Target, a polysaccharide deacetylase family protein from Actinomycetes (possibly one domain of it): MLTFCLHDITKSPSGEFDIRPDELTGILETTVAHGLPLLSVRQVVDAAQRTLNPPGVCLIFDDGYRSTLECAGPLMTTYGCSFGLAAVPRHLIDGDPHYLTLREVEAWTALGGELLGHTYSHADLSALSDTAEIESELDRELQFYASHGLPRPDSFCYPYGRSSAAAQEQVEHRYASGFRTGDGGDEVFNIHRLSYRRSRFDGLDPSKILSSEFGHRQEKMDG

Starting design, an 84-residue minibinder: MTDEELELYVNFRKAYRLVSEQFVFLVRLKSILEENPDSEEDKKRLKEVSEALEKIKKVMEKMKKFGDANFPDDPELKEEFKKL

Structure prediction before any mutation:
């Protein structure tokens, strides 16, 4: 399984984590062309809970950028699949035109998208030493979604991709799974995500990304 | 050149399908956003979706004309044009 960590979708990338619309559709088209399934967050979590690692690609969009609904929303219909959204409640209520509104998050879920936790304020949980601060960030986001009639997220994405023993303990009490970045195992509370990065992937053929992850069943780089 | 005509037809069918799916998505999105648009930001976003819908309707009209002119004897394509 390969789970991408994605952020803003823009034709004019300026940030390290930006992806162009053509690069996004390129990942989807290449996945389908290789006979790989586009996995939902639920499917990734179910596999991880069973200690299974089937081949497939999952997309999770962090932070709640407006571009997620505008650009990735239609793609869920086109490819008959579901993507994840790890929104940040503080950003949904600030009125910032870069971020989704609460109404647009409702639209995302109604259209078949999945909602994941990402803390109330996008806190770096690995930098919090006080357990009460970790609990507050997690409890406030769950209460926010419940108070607005949104589905309770069962999965969590660690902001900045960073976890800690203290953070994982509190996530385990509230969620069924956790997603991070960086190296490590396929534990259900530390499921690996590959961060899309301009410095690494700009100009790279998506088939090379899939070959690197799934090995010799893909077209080889040394061909 | 039957290969060139087939390629044009296949590409047109793909393009029309994508535009049709975008239209359906925008119709659904507009319907959801119309429910209780209370804030100024909600109203602005609804207006932008409505404007995108009008633009895509015009694109679909042009594509139907292109399809009718270039593939006049395709009943499957004519049925697709009637769905929306």
């Amino acid at each position: 399984m390969l789970t991408f960590c994605l952020h803003d979708i823009t034709k004019s990338p300026s940030g390290e984590f930006d992806i162009r619309p053509d690069e996004l559709t390129g990942i989807l088209e290449t996945t389908v062309a290789h006979g790989l399934p586009l996995l939902s967050v639920r499917q990734v979590v179910d596999a991880a809970q069973r200690t299974l690692n089937p081949p497939g690609v999952c997309l999770i969009f962090d932070d709640g950028y407006r571009s997620t609904l505008e650009c990735a929303g239609p793609l869920m219909t086109t490819y008959g699949c579901s993507f994840g959204l790890a929104a940040v409640p503080r950003h949904l209520i600030d009125g910032d035109p870069h971020y989704l509104t609460l109404r647009e998050v409702e639209a995302w879920t109604a259209l078949g998208g999945e909602l994941l936790g990402h803390t109330y304020s996008h806190a770096d949980l690995s930098a919090l030493s006080d357990t009460a601060e970790i609990e507050s960030e997690l409890d406030r986001e769950l209460q926010f979604y419940a108070s607005h009639g949104l589905p309770r997220p069962d999965s969590f994405c660690y902001p900045y991709g960073r976890s800690s023993a203290a953070a994982q303990e509190q996530v385990e009490h509230r969620y069924a799974s956790g997603f991070r970045t960086g190296d490590g195992g396929d534990e259900v509370f530390n499921i690996h995500r590959l961060s899309y990065r301009r410095s690494r992937f700009d100009g790279l053929d998506p088939s090379k990304i899939l070959s690197s992850e799934f090995g010799h069943r893909q077209e080889k780089m040394d061909g | 050149m039957t290969d060139e005509e087939l390629e044009l037809y296949v590409n047109f069918r793909k393009a029309y399908r994508l535009v049709s799916e975008q239209f359906v998505f925008l119709v659904r999105l507009k319907s959801i956003l119309e429910e209780n648009p209370d804030s100024e930001e909600d109203k602005k976003r609804l207006k932008e979706v409505s404007e995108a819908l009008e633009k895509i309707k015009k694109v679909m009209e042009k594509m139907k004309k292109f399809g009718d002119a270039n593939f006049p004897d395709d009943p499957e394509l004519k049925e697709e044009f009637k769905k929306l």

The site is mostly helical. Target Leu69, Gly73, Pro74, Ala107 and Leu111 form a nonpolar patch, bordered by Thr77 and Thr78 on one side and by Arg66, Glu70, Arg103 and Glu104 on the other. The binder's first helix (here positions 18 to 33) lies across the patch, while its second (42 to 48) meets the charged edge.

All structures and outcomes here are computed, and no affinity has been measured. Each mutant is made from and compared with the parent, the best design so far.

## Mutant 1

Binder Leu29 touches target Leu69, while binder Arg45 and Glu48 form salt bridges with target Glu104 and Arg66, respectively. What does p.Leu29His/p.Arg45His/p.Glu48Phe do?

It scores far below the parent, with no reliable pose. A nonpolar contact turns polar and both charge pairs are disrupted, so several causes are plausible.

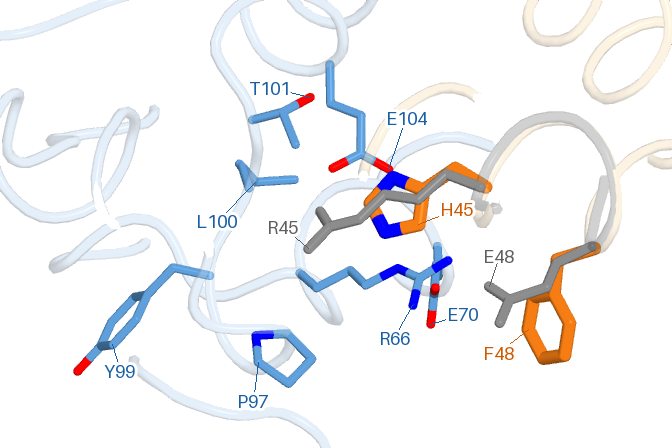
Substitutions p.Arg45His/p.Glu48Phe on the parent's pose near target Arg66 and Glu104, with old side chains gray, new ones orange and target residues blue. The close-ups each come from a single predicted structure, whose polar contacts are dashed; the description keeps to bonds found in a majority of the models.

## Mutant 2

Binder Glu21 hydrogen-bonds to target Thr78, Phe25 covers target Leu69, Gly73, Pro74 and Leu111, and Leu29 shares the Leu69 contact. How does p.Glu21Lys/p.Phe25Ile/p.Leu29Val fare?

Computed binding goes down sharply, and the binder's placement becomes uncertain. Isoleucine and valine are greasy but smaller than the residues they replace, and may leave the patch poorly covered.

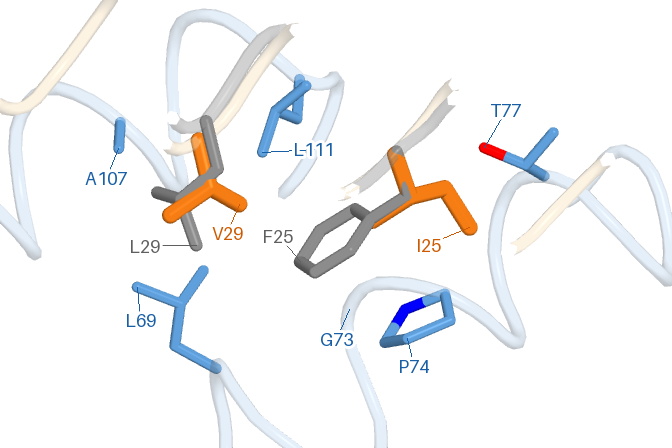
Substitutions p.Phe25Ile/p.Leu29Val on the parent's pose, by target Leu69, Pro74 and Leu111.

## Mutant 3

Binder Glu35 grazes target Arg103, and Arg45 and Glu48 pair with target Glu104 and Arg66. What follows from p.Glu35Asp/p.Arg45Lys/p.Glu48Asp, which keeps every charge?

The mutant is far inferior by the score and has no dependable pose. Charge alone is apparently insufficient: aspartate at 48, for instance, may fall short of target Arg66.

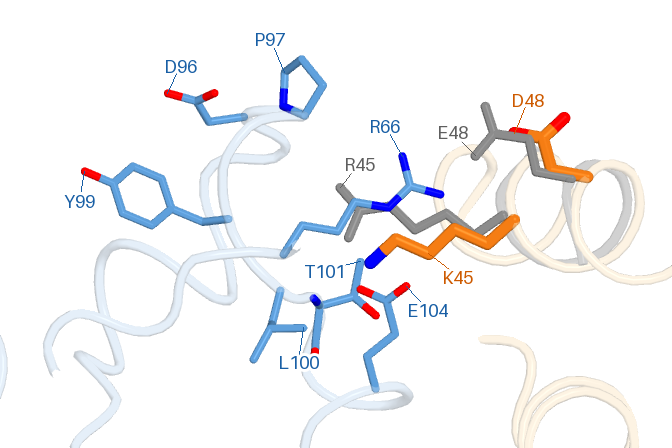
Substitutions p.Arg45Lys/p.Glu48Asp on the parent's pose, near target Arg66 and Glu104.

## Mutant 4

Binder Asp42 rests on target Arg103, Glu35 brushes it, and Glu48 bridges to target Arg66. What is the effect of p.Glu35Asp/p.Asp42Asn/p.Glu48Asn?

It is predicted to bind much worse, in no settled position. Neutralizing two acids that face target arginines probably removes useful attraction.

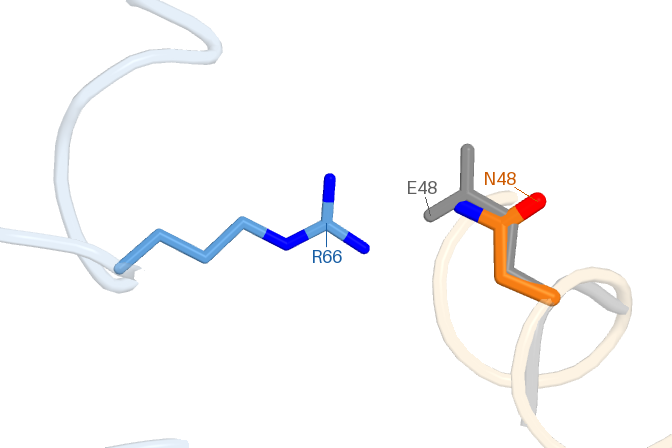
Substitution p.Glu48Asn on the parent's pose, beside target Arg66.

## Mutant 5

Binder Ile32 packs against target Ala107 and Leu111, and its backbone hydrogen-bonds to target Arg103. Leu33 also touches that arginine, and Arg45 pairs with target Glu104. Where does p.Ile32Lys/p.Leu33Phe/p.Arg45Tyr land?

It scores far below the parent, without a credible pose. Lysine is a likely culprit, bringing a positive charge onto nonpolar surface next to an arginine. The two rings cannot be judged separately.

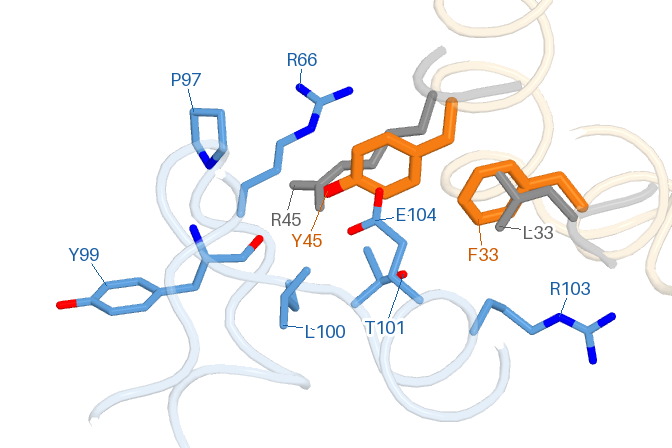
Substitutions p.Leu33Phe/p.Arg45Tyr on the parent's pose, near target Arg66, Arg103 and Glu104.

## Mutant 6

Binder Phe25 and Leu29 meet at target Leu69, and Glu48 pairs with target Arg66. What happens with p.Phe25Ser/p.Leu29Phe/p.Glu48Lys?

Computed binding goes down steeply, and no clear pose emerges. Serine probably uncovers the patch, which a ring one turn along may not remedy, while lysine should repel target Arg66.

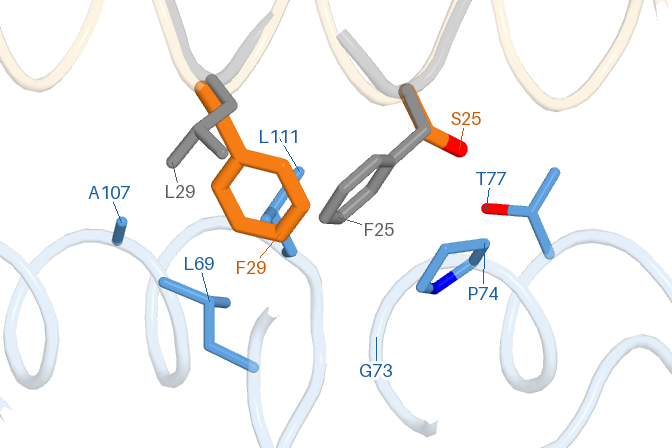
Substitutions p.Phe25Ser/p.Leu29Phe on the parent's pose, by target Leu69, Pro74 and Leu111.

## Mutant 7

Binder Glu21 bonds to target Thr78, Ile32 sits on target Ala107 and Leu111, and Arg45 reaches target Arg66, Tyr99, Thr101 and Glu104. How does p.Glu21Asp/p.Ile32Leu/p.Arg45Gln compare?

By the score it is much inferior, and its pose is unresolved. Leucine branches differently from isoleucine, and glutamine offers less surface than arginine, so packing may suffer at either place.

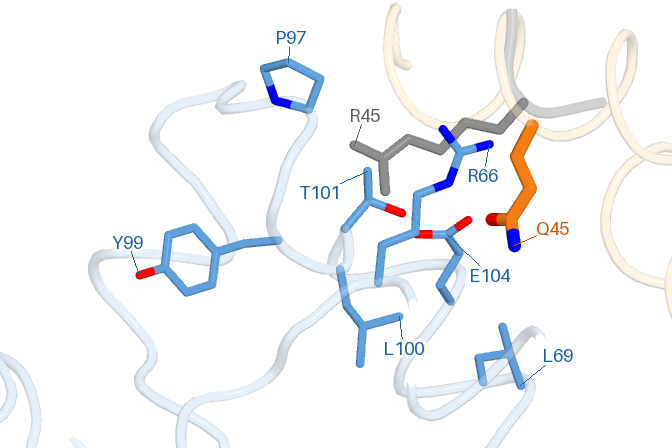
Substitution p.Arg45Gln on the parent's pose, near target Arg66, Thr101 and Glu104.

## Mutant 8

Binder Glu21, Arg45 and Glu48 make polar links to target Thr78, Glu104 and Arg66, respectively. What comes of p.Glu21Gln/p.Arg45Ala/p.Glu48Tyr?

The mutant is predicted to bind far worse and cannot be placed reliably. Alanine likely leaves a gap at 45, and tyrosine lacks the negative charge that complements target Arg66.

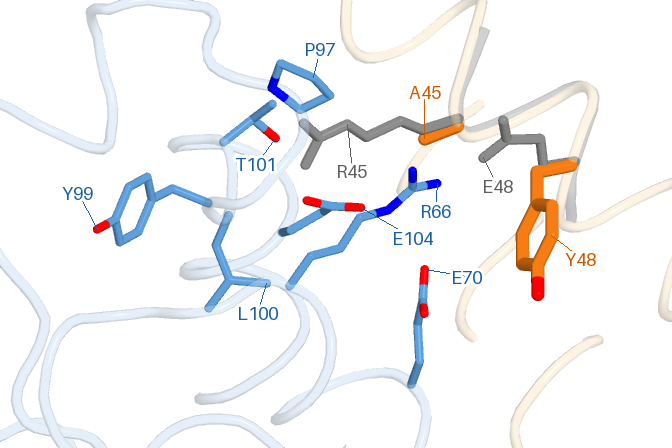
Substitutions p.Arg45Ala/p.Glu48Tyr on the parent's pose, near target Arg66, Glu70 and Glu104.

## Mutant 9

Binder Glu21 contacts target Thr78, Phe25 fills the nonpolar patch, and Glu41 skims target Gly95, Pro97 and Thr101. What does p.Glu21Gln/p.Phe25Arg/p.Glu41Asn do?

It scores well below the parent, again lacking a trustworthy pose. Burying arginine among leucines and proline would be costly, as none offers a countercharge.

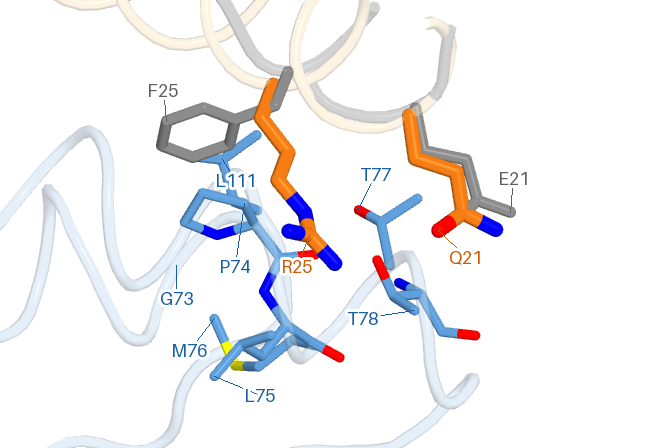
Substitutions p.Glu21Gln/p.Phe25Arg on the parent's pose, by target Pro74, Thr78 and Leu111.

## Mutant 10

Binder Glu21 hydrogen-bonds to target Thr78. Arg45 bonds to target Glu104 and the Tyr99 backbone but lies near the like charge of target Arg66. Gly67 makes no steady contact. How does p.Glu21Gly/p.Arg45Phe/p.Gly67Ala fare?

It scores above the parent and replaces it. Binder Phe45 packs on target Arg66, Leu69, Glu70 and Glu104, and Gly21 only grazes target Pro74, Thr77 and Thr78. Binder Arg17, Leu18 and Val24 gain contacts with target Thr78, Thr25 and Thr77, respectively.

Glycine may let the first helix settle closer, while phenylalanine removes a repulsion and keeps broad packing. Ala67, still off the interface, may steady its helix. None is isolated, but the old polar bonds at 21 and 45 are evidently dispensable.

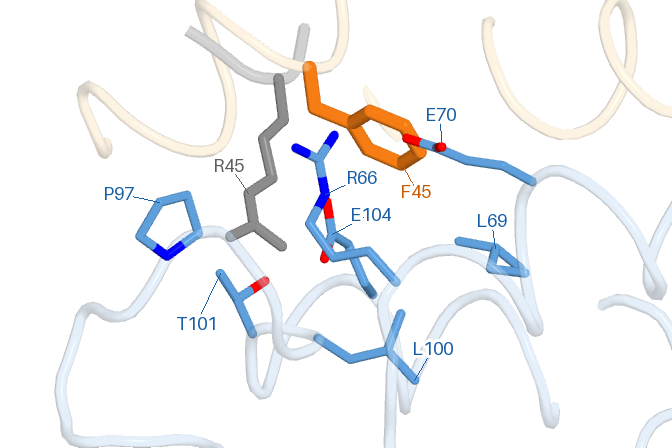
Substitution p.Arg45Phe among target Arg66, Leu69, Glu70 and Glu104.

## Mutant 11

Binder Phe25 and Leu29 both touch target Leu69 and Leu111, and Asp42 lies against target Arg103. What follows from p.Phe25Asn/p.Leu29Trp/p.Asp42Gln?

Computed binding goes down, and the pose changes. Binder Asn25 hydrogen-bonds to the backbone of target Leu38, Trp29 packs on target Pro37, Leu39 and Pro54, and Gln42 meets target Leu52. The reshaped face presumably no longer matches the original patch, and the new contacts do not make up for it.

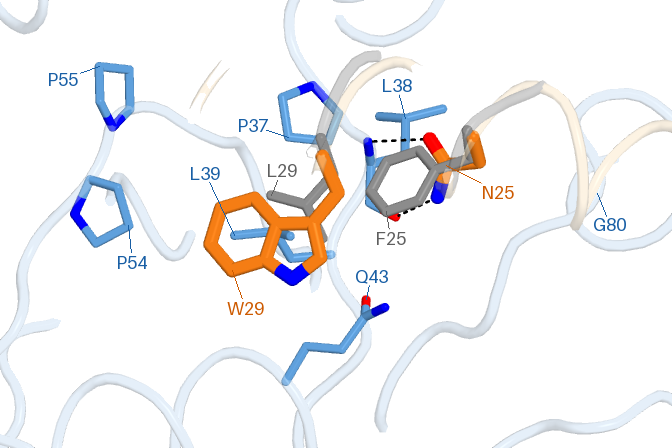
Substitutions p.Phe25Asn/p.Leu29Trp near target Pro37, Leu38 and Pro54, with the parent laid onto the mutant's pose.

## Mutant 12

Binder Gly21 lightly touches target Pro74, Thr77 and Thr78, Ile32 packs on target Ala107 and Leu111, and Glu35 brushes target Arg103. Where does p.Gly21Trp/p.Ile32Met/p.Glu35Gln land?

It is far inferior by the score, with no convincing pose. Tryptophan probably crowds the close approach at 21, and flexible methionine may pack less snugly than isoleucine.

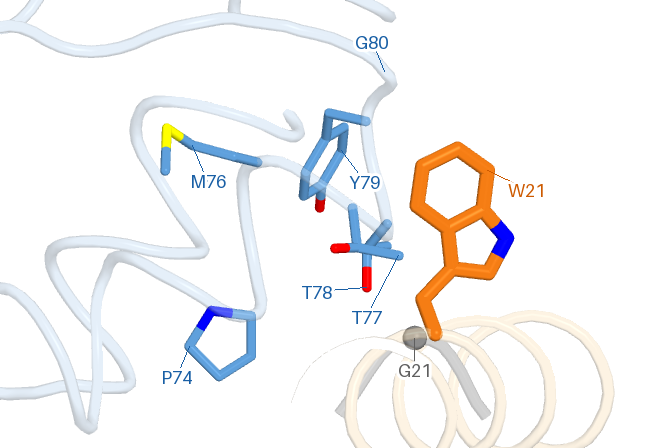
Substitution p.Gly21Trp on the parent's pose, by target Pro74, Thr77 and Thr78.

## Mutant 13

Binder Leu33 now only skims target Arg103, and neither Leu26 nor Asp68 has a steady contact. What is the effect of p.Leu26Phe/p.Leu33Tyr/p.Asp68Glu?

The mutant is predicted to bind better and becomes the parent. Binder Tyr33 packs on target Arg103, Phe26 grazes target Glu70 and Pro74, and Glu68 stays clear. Binder Glu41 and Phe45 also gain contact with Arg103, leaving target Thr101 and Arg66, respectively, while Leu29 loses target Leu69.

An aromatic ring suits arginine's flat, charged tip, so this regrouping around target Arg103 may explain the gain, though the credit cannot be divided.

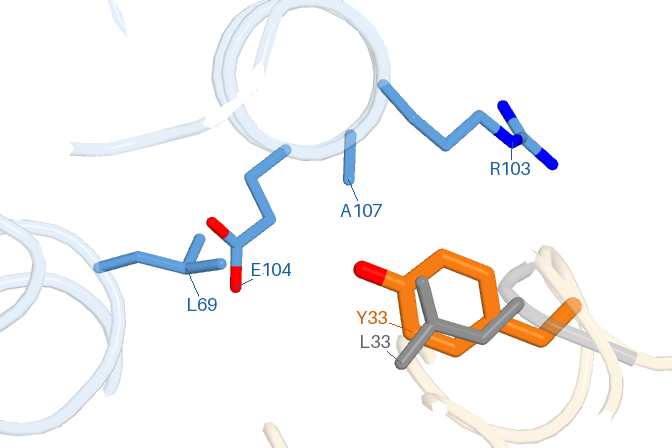
Substitution p.Leu33Tyr near target Arg103, Glu104 and Ala107.

## Mutant 14

Binder Arg28 rests on target Leu111, Tyr33 on target Arg103, and Glu48 pairs with target Arg66. How does p.Arg28Tyr/p.Tyr33Val/p.Glu48Asp compare?

It scores far below the parent, and its placement is unclear. Valine and aspartate both shorten the reach toward target arginines, which may loosen that edge.

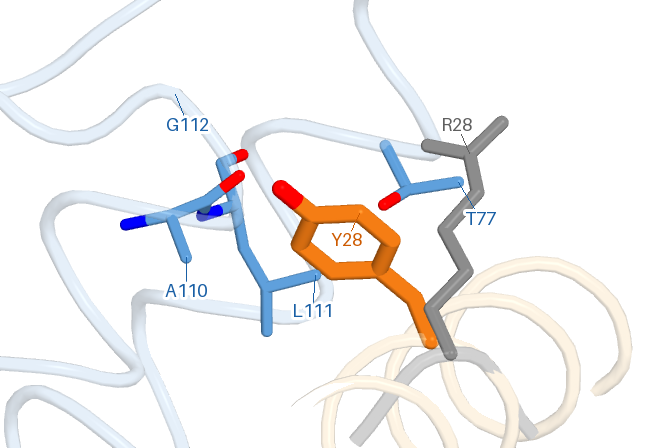
Substitution p.Arg28Tyr on the parent's pose, by target Thr77, Ala110 and Leu111.

## Mutant 15

Binder Lys14 brushes target Glu29, Phe25 covers the patch, and Phe45 packs on target Thr101, Arg103 and Glu104. What happens with p.Lys14Arg/p.Phe25Asp/p.Phe45Ala?

Computed binding goes down greatly, leaving no dependable pose. Losing both rings likely strips away much packing, and aspartate would face nonpolar surface.

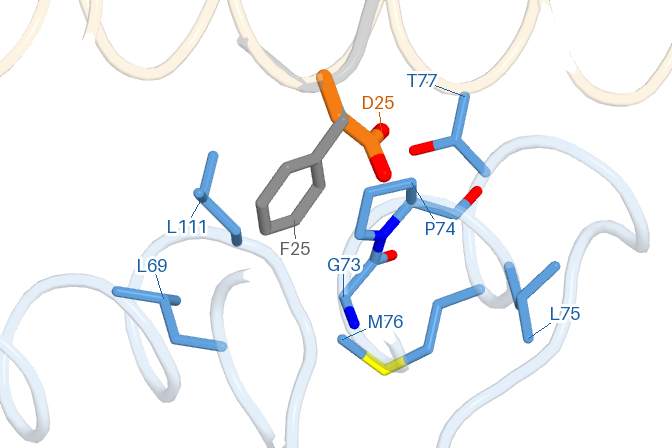
Substitution p.Phe25Asp on the parent's pose, by target Leu69, Pro74 and Leu111.

## Mutant 16

Binder Phe25 sits over target Gly73 and its neighbors, Val27 has no steady contact, and Tyr33 touches target Arg103. What comes of p.Phe25Trp/p.Val27Ser/p.Tyr33Leu?

By the score it is much inferior, with no settled pose. An earlier parent tolerates leucine at 33, so suspicion falls more on an oversized tryptophan, or on serine weakening the binder's fold.

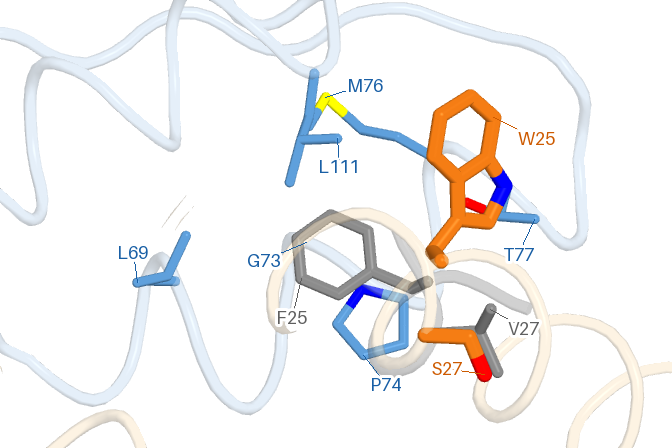
Substitutions p.Phe25Trp/p.Val27Ser on the parent's pose, near target Gly73, Pro74 and Leu111.

## Mutant 17

Binder Gly21 and Val24 lie by target Thr77, and Asp42 now forms a salt bridge with target Arg103. What does p.Gly21Leu/p.Val24Ala/p.Asp42Tyr do?

It is predicted to bind far worse, and its pose is doubtful. Leucine may push the helix away, alanine offers less packing, and tyrosine forfeits the charge pair.

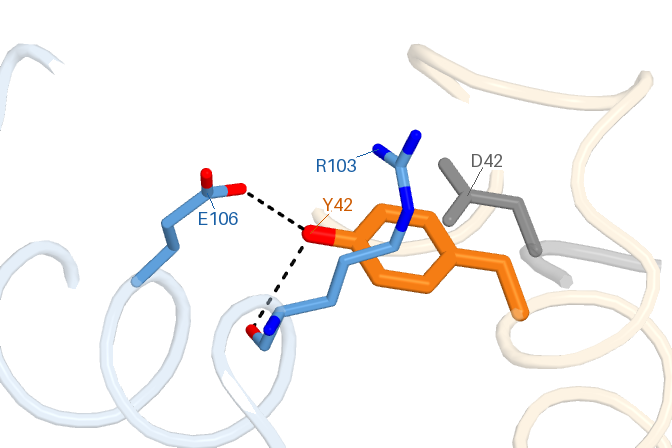
Substitution p.Asp42Tyr near target Arg103 and Glu106.

## Mutant 18

Binder Leu18 touches target Thr25, Phe25 spans the patch, and Phe45 lies against target Thr101, Arg103 and Glu104. How does p.Leu18Met/p.Phe25Leu/p.Phe45Ile fare?

It scores far below the parent, without a reliable pose. All three positions stay hydrophobic, which suggests that shape matters: branched chains may not replace flat rings.

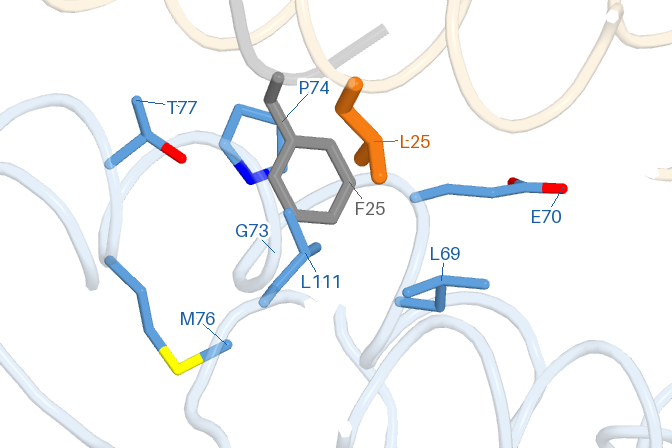
Substitution p.Phe25Leu on the parent's pose, by target Leu69, Gly73, Pro74 and Leu111.

## What the target asks of a binder

The best design is mutant 13, carrying p.Glu21Gly/p.Leu26Phe/p.Leu33Tyr/p.Arg45Phe/p.Gly67Ala/p.Asp68Glu. It scores far above the start, and its interface is predicted with confidence.

Its sequence: MTDEELELYVNFRKAYRLVSGQFVFFVRLKSIYEENPDSEEDKKFLKEVSEALEKIKKVMEKMKKFAEANFPDDPELKEEFKKL

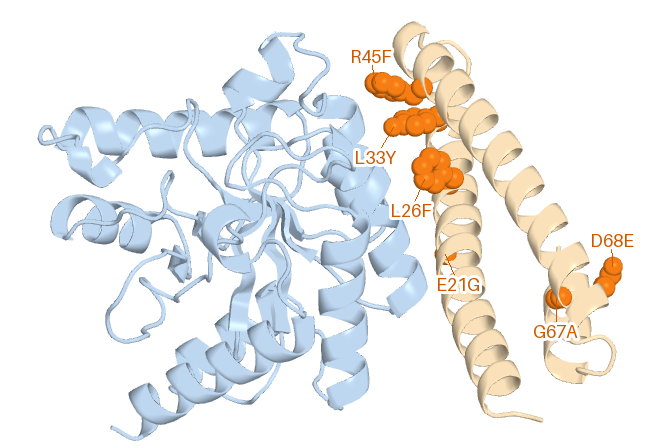
The whole final complex, with the target pale blue, the binder pale orange and side chains that differ from the start as orange spheres.

Every mutant changes three residues, so conclusions about single positions are inferences. On the nonpolar patch, the predictions favor binder Phe25 over target Leu69, Gly73, Pro74 and Leu111, supported by Leu29 and Ile32. Every mutant that replaces one of these scores lower. Nearby, they favor glycine at binder position 21, with Val24 against target Thr77 and Arg17 touching target Thr78 and pairing with target Glu29.

At the charged edge, they favor rings at binder positions 33 and 45, tyrosine and phenylalanine, packed against target Arg103. They also favor acids opposite the target's arginines: binder Asp42 for Arg103 and Glu48 for Arg66.

The predictions argue against polar, charged or resized side chains on the patch, bulk at binder position 21, small or branched replacements for the rings, and shortening, neutralizing or reversing the acid at 48.